# Fitting a minibinder to a MarR family regulator

The surface this binder covers combines a helical patch with neighbouring strands and an arginine-bearing loop. It belongs to a MarR family DNA-binding transcriptional regulator from Pseudomonadota.

Target sequence: MKLARETLSDADYEALANLRYTLRRFMDFSTSAAQEEGLPSQQHQALLAIRGYRGEEPMTIGVLAEKLLIAPHSTSELVHRLVLAGYVTRRSDPADKRRQTLELTDRADDLLRRLSAIHLTEVRDMAPRLIELLSDLQKDR

Starting binder, 83 residues: SEAREELIDALRDFSENREEILEDPDAFKDFLSRLDDLMAAIGDEELDDLIYALYDDAYKAIDEDDADEEIDEMIDDIIDLLQ

The predicted pose of the binder on its target:
Amino acid sequence: MKLARETLSDADYEALANLRYTLRRFMDFSTSAAQEEGLPSQQHQALLAIRGYRGEEPMTIGVLAEKLLIAPHSTSELVHRLVLAGYVTRRSDPADKRRQTLELTDRADDLLRRLSAIHLTEVRDMAPRLIELLSDLQKDR
Amino acid sequence: SEAREELIDALRDFSENREEILEDPDAFKDFLSRLDDLMAAIGDEELDDLIYALYDDAYKAIDEDDADEEIDEMIDDIIDLLQ
């Protein structure tokens, strides 16, 4: 039995804290950048999840809820607001008329293009530190 | 199944009390949360698609008051699927 594997060191606590801090800094940056475009953070995350989706199933409320880690009914409310704002449309699925799929409008694509360029620049600036933190956390000893 | 019977009961209660539920945000969220749980318990993709469409119609009715007939039709379709 390896008792050392069940004991956390001060360095382990520091690495976990630094990881949480780094992730929080990125999310704060992302929220601020979206806010400058008048876009609430959750709406931004939803648009990106729809735009980046490459699954075999259609992008439905259920798929989006899974990607956002929120309840299906909360996702439906969010999508309703995105439709009213002109960012998302619902379309009947040709394969199943009862299923509605979510698609981005050109307005949403333009907005996402601007935000994603800014976000990729920030990720590049943060990448060396994040890679070091993750590498340190992979070490068993 | 018990979850299917509970869903039918919840939908009929919503149909009979729609205005009261839609005007009360806490009652509305409780109804939707109950449907989320029943959807997960039943595990039927066709049912899920219909319930998502019902959610969309319900949110439209809160904002616009124009979806009442669509909600009734959607509830009937869901109950027919469950039976």

Every structure and binding effect described here is a computed prediction, with no measurement behind it. Each design is built on the current lead, initially the starting binder, and compared with it. Changes are always to the binder.

## The H73 patch and the arginine loop

What do D36E and D49A do together? Binder D36 rests against target P72 and H73, hydrogen bonding to the histidine and its backbone. Binder D49 forms a salt bridge with target R99, close to the like-charged D96.

Prediction: Affinity decreases sharply, and the binder has no reliable modelled position. Glutamate may be too long for the H73 hydrogen bonds, and alanine cannot form a salt bridge, but their effects cannot be separated.

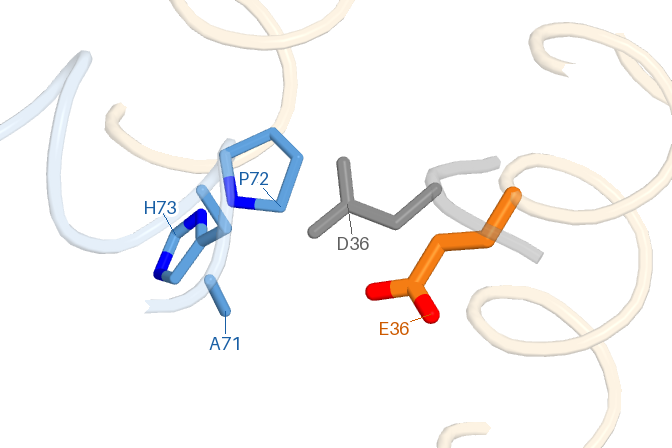
D36E near target A71, P72 and H73, with the old side chain gray, the new one orange and target residues blue. These views use one predicted model apiece and draw its polar contacts as dashes; some don't hold up in repeat predictions, and the text doesn't count them.

How does the binder take D49E with L50M? D49 pairs with target R99, while L50 lies against target R98.

Prediction: Predicted affinity falls steeply, and no convincing complex emerges. Both changes keep the general chemistry but add reach and flexibility, so shape may matter beside this loop.

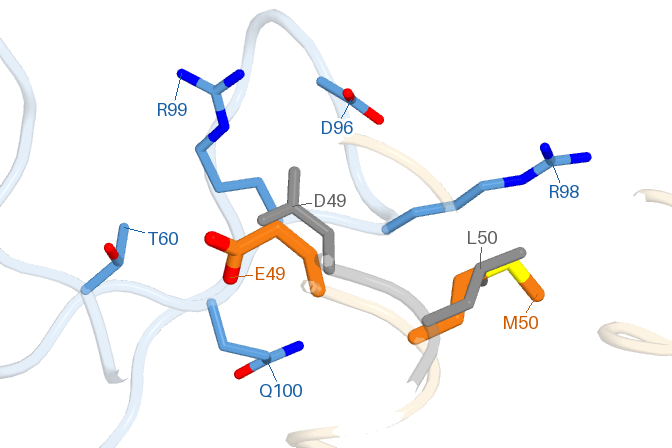
D49E and L50M beside target D96, R98 and R99.

## Around R90, H73 and H80

What follows from D56S and M74I? Binder D56 makes a salt bridge with target R90, and M74, on the fourth helix, has no lasting target contact.

Prediction: Predicted affinity increases, making this the current lead. S56 hydrogen bonds to R90 and I74 grazes target R98, although binder E45 loses its salt bridge to target R99. A small polar residue may fit better beside R90, or isoleucine may help seat the fourth helix.

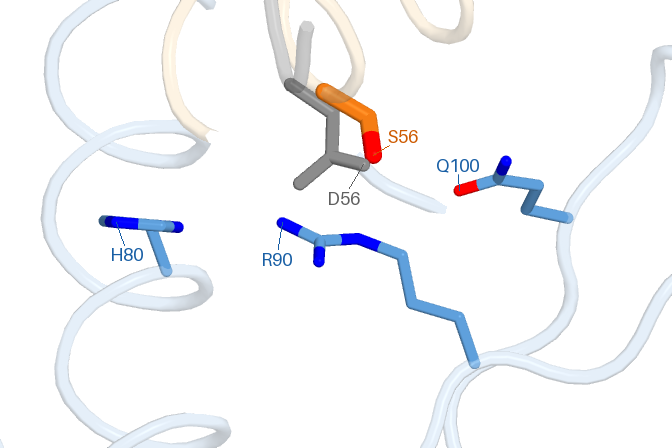
D56S with target H80, R90 and Q100.

With those changes carried forward, what about L7Y and S33D? L7, on the first helix, makes no steady contact, and S33 only brushes target H73.

Prediction: The pair brings an increase in predicted affinity and becomes the current lead. D33 hydrogen bonds to H73, while D36 keeps only its bond to that residue's backbone. Binder Y52 and Y55 gain contact with target P72, and E45 regains R99. Aspartate is a good hydrogen bond acceptor for histidine, making D33 a plausible cause, though Y7 could act indirectly from outside the interface.

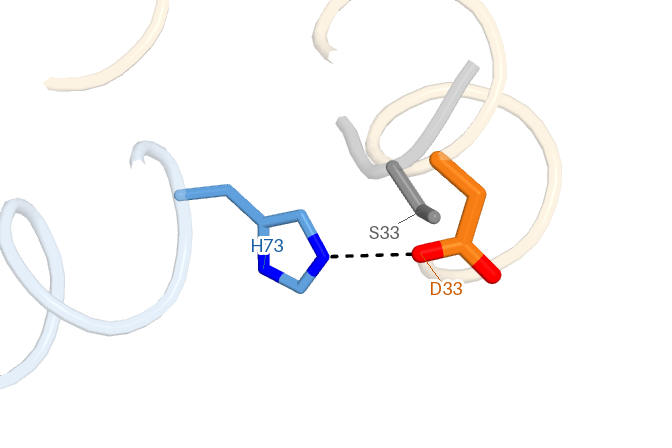
S33D next to target H73.

## From the loop across to H80

What happens with D49N and D77E? In the current lead, binder D49 and D77 form salt bridges with target R99 and R98, respectively.

Prediction: There is a large decrease in predicted affinity, with no dependable binding arrangement. Neutralizing one arginine partner while lengthening the other may loosen the hold on the loop.

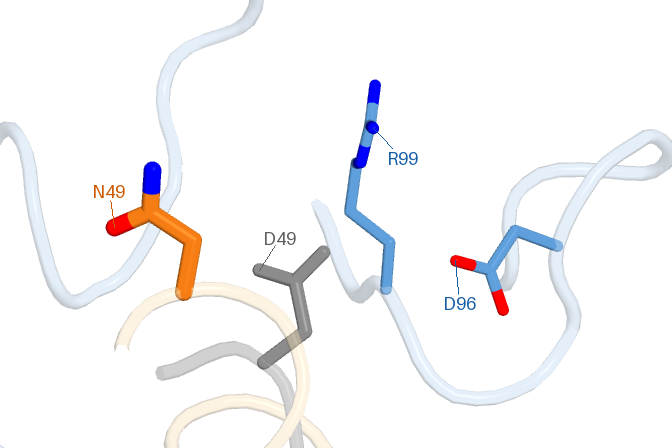
D49N, overlaid on the earlier design's pose, with target D96 and R99.

And if D77E accompanies Y59F? Binder Y59 lies across target S76, E77 and H80, and binder D77 pairs with target R98.

Prediction: Predicted affinity drops heavily, and the binder's placement is uncertain. Phenylalanine lacks a hydroxyl that may suit this polar patch. Both D77E designs fare badly, but neither isolates that change.

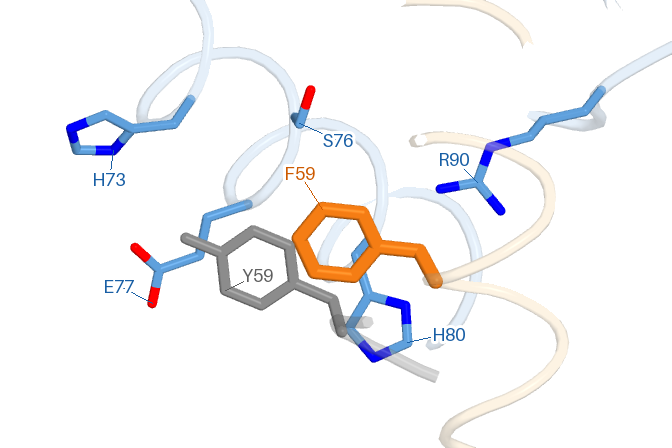
Y59F, superimposed on the earlier design's pose, near target S76, E77 and H80.

What is the effect of E23A with K60E? Binder E23 has no regular target partner, while K60 sits near target R90, positive charge beside positive charge.

Prediction: Affinity is essentially unchanged, so the current lead stays. A23 remains off the interface, and E60 just skims target H80. Removing the apparent repulsion brings no evident benefit, perhaps because a flexible lysine can already avoid it.

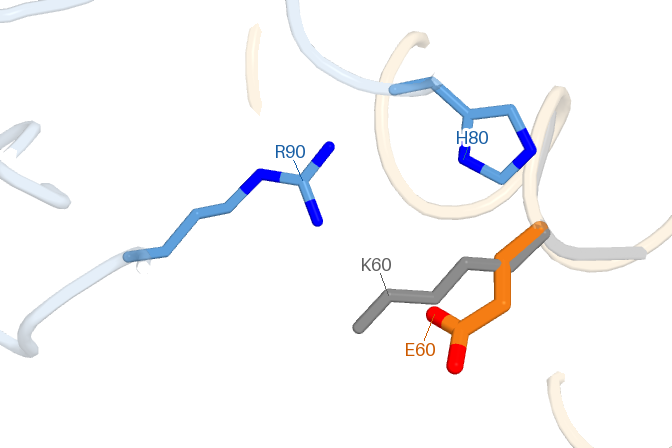
K60E near target H80 and R90.

How do D49N and Y59F combine? D49 supplies a salt bridge to target R99, and Y59 covers target S76, E77 and H80.

Prediction: Predicted affinity decreases greatly, leaving no trustworthy model of the complex. Losing a charge and a hydroxyl at separate points on the third helix may weaken its overall grip.

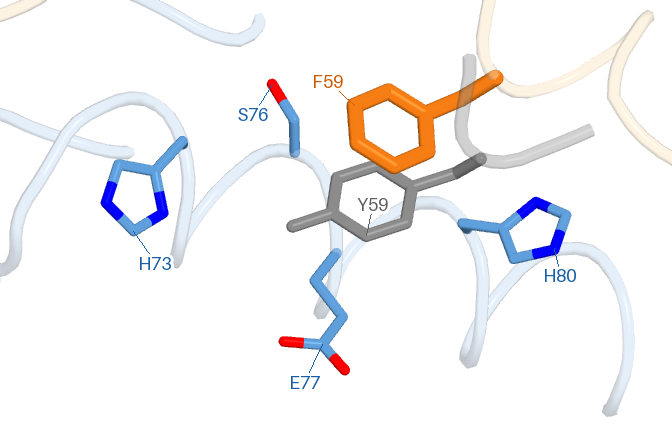
Y59F, placed on the earlier design's pose, beside target H73, S76, E77 and H80.

What if Y59F is paired with A58L? A58 has no steady target contact, and its neighbour Y59 leans on target S76, E77 and H80.

Prediction: Predicted affinity decreases, and the binder shifts. F59 keeps the same partners, and L58 finds none. Binder D49 gains a hydrogen bond to target T60 and L50 reaches target R99, but binder M39 leaves target P72 and E45 loses its R99 salt bridge. The ring alone evidently can maintain the local contacts, so the shift could reflect the missing hydroxyl or the bulkier leucine.

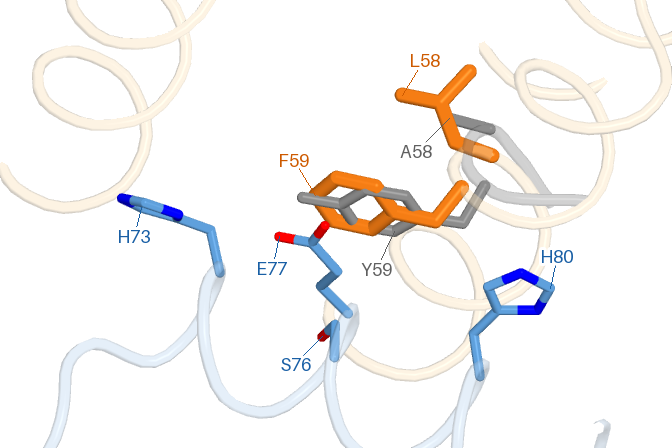
Y59F and A58L with target H73, S76, E77 and H80.

Where do A40K and D49N lead? A40, on the second helix, has no consistent contact, while D49 sits between the attraction of target R99 and the repulsion of target D96.

Prediction: Predicted affinity stays about level, and the changes are not kept. K40 gains no partner. N49 still touches R99 and now hydrogen bonds to D96, which may offset the lost salt bridge. The charge at binder position 49 therefore seems dispensable in at least one setting.

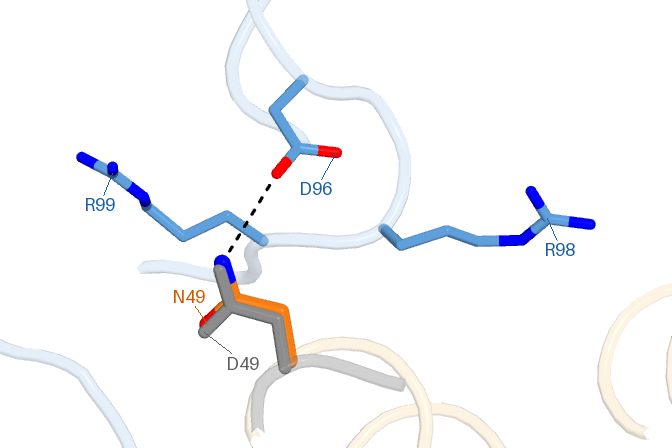
D49N among target D96, R98 and R99.

What comes of D49N with K60E? D49 pairs with target R99, and K60 lies near the like-charged target R90.

Prediction: A steep decrease in predicted affinity follows. E60 forms a salt bridge with R90 and touches target H80, but N49 hardly reaches R99 and lacks the D96 hydrogen bond. Each change has appeared in a design that held level, so context seems to matter. Engaging R90 may draw the helix away from the loop.

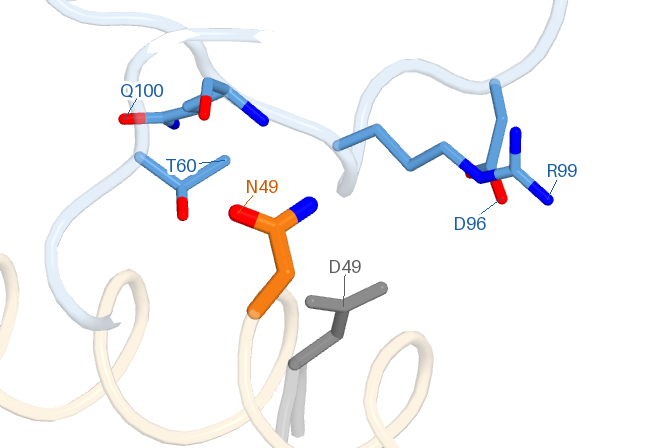
D49N near target T60, D96, R99 and Q100.

## The helical patch and its edges

How do L32Y and D33P fare? Binder L32 rests on target H73, and D33 hydrogen bonds to it.

Prediction: Predicted affinity is much lower. Y32 still touches H73 and binder D36 recovers its earlier hydrogen bond there, but P33 makes no steady contact. Proline removes the carboxylate and may distort the second helix, while the larger tyrosine could also contribute.

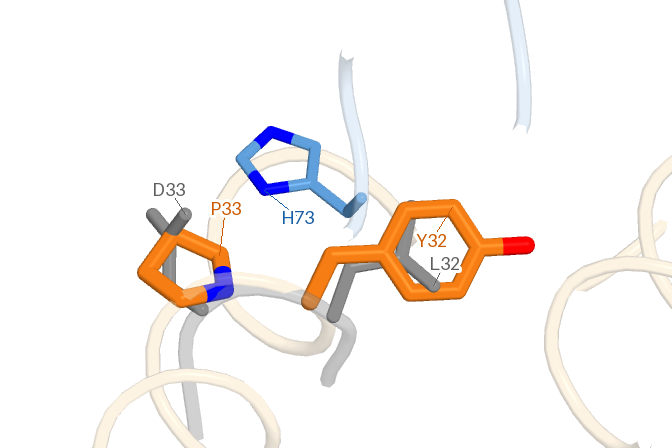
L32Y and D33P beside target H73.

What about L50K and Y52K? L50 lies against target R98, and Y52 covers target I61, G62 and P72.

Prediction: Affinity decreases markedly, and no clear docking position is found. Lysine at binder position 50 would probably repel the arginine, while at 52 it trades a broad ring for a charged chain on a largely nonpolar patch.

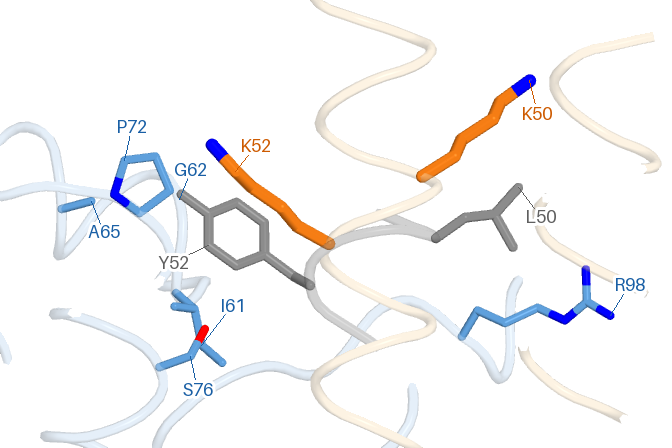
Y52K and L50K, overlaid on the earlier design's pose, with target I61, G62, P72 and R98.

What do M39F and L50I bring? Binder M39 touches target P72, and L50 touches target R98.

Prediction: They bring a large decrease in predicted affinity. F39 loses P72, as does binder Y55, and E45 loses its salt bridge to target R99. New contacts do not compensate: I50 reaches R99 as well as R98, and binder D49 and the Y52 backbone hydrogen bond to target T60 and S76, respectively. The altered side chain shapes may spoil the fit around P72.

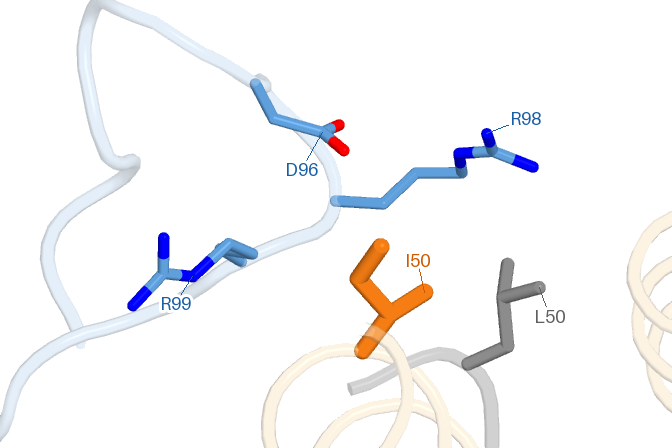
L50I against target D96, R98 and R99.

How does the interface respond to Y52M and Y59K? Y52 sits on target I61, G62 and P72, and Y59 on target S76, E77 and H80.

Prediction: Predicted affinity falls a long way, and the modelled complex is unreliable. Methionine is hydrophobic and lysine could in principle pair with target E77, but neither offers a flat ring, which these sites may favor.

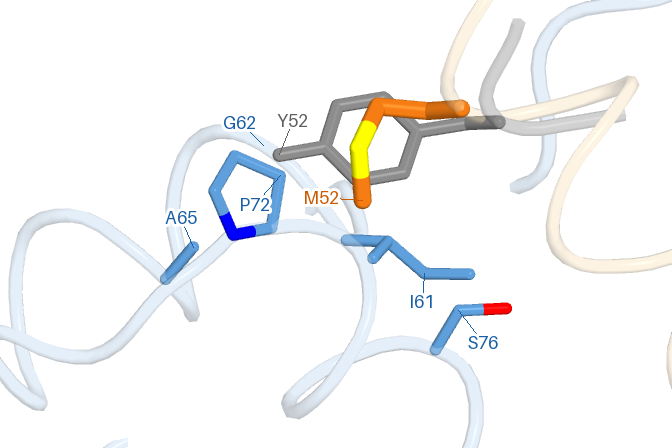
Y52M near target I61, G62, A65, P72 and S76.

What results from M39L and S56Q? M39 contacts target P72, while S56, in the current lead, only lightly touches target R90 and Q100.

Prediction: Predicted affinity decreases. L39 retains P72, Q56 touches target I61 and hydrogen bonds to R90, and binder Y59 gains a hydrogen bond to the target H73 backbone. These contacts do not explain the decline.

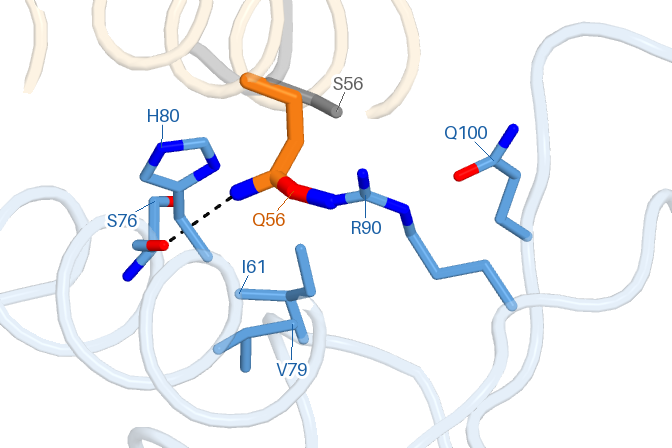
S56Q with target I61, H80, R90 and Q100.

## What this surface favors

The best design overall carries L7Y, S33D, D56S and M74I. Its predicted affinity is far higher than the starting binder's, and its interface is modelled with confidence.

Final binder: SEAREEYIDALRDFSENREEILEDPDAFKDFLDRLDDLMAAIGDEELDDLIYALYSDAYKAIDEDDADEEIDEIIDDIIDLLQ

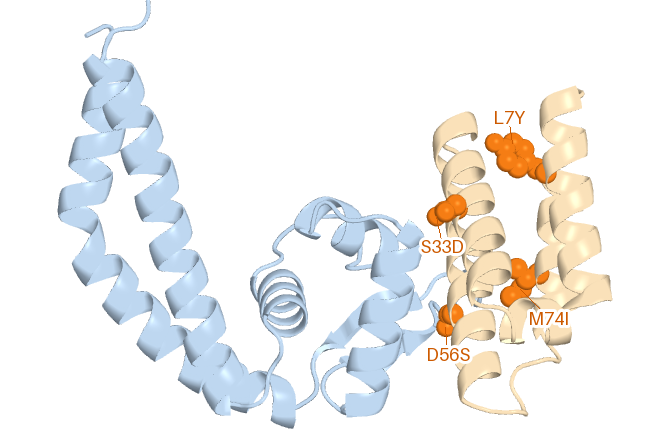
The whole final complex, with the target pale blue, the binder pale orange and side chains that differ from the start as orange spheres.

Because the changes come in pairs, preferences at single positions remain inferences. Around target P72 and H73, the predictions favor aspartates at binder positions 33 and 36, flanked by nonpolar L32 and M39. Along the third helix, they favor tyrosine at 52, 55 and 59, covering the target from I61 to H80, with binder D63 hydrogen bonding to H80. Serine suits position 56, and salt bridges to target R90 are no guarantee of a predicted gain.

At the loop, the favored arrangement sets binder E45 and D49 against target R99, and binder L50, A53 and D77 against R98. Asparagine at 49 is tolerated in only one pairing. The predictions argue against lengthening the aspartates at 36, 49 and 77, replacing Y52, Y59 or L50, and introducing proline at 33 or phenylalanine at 39.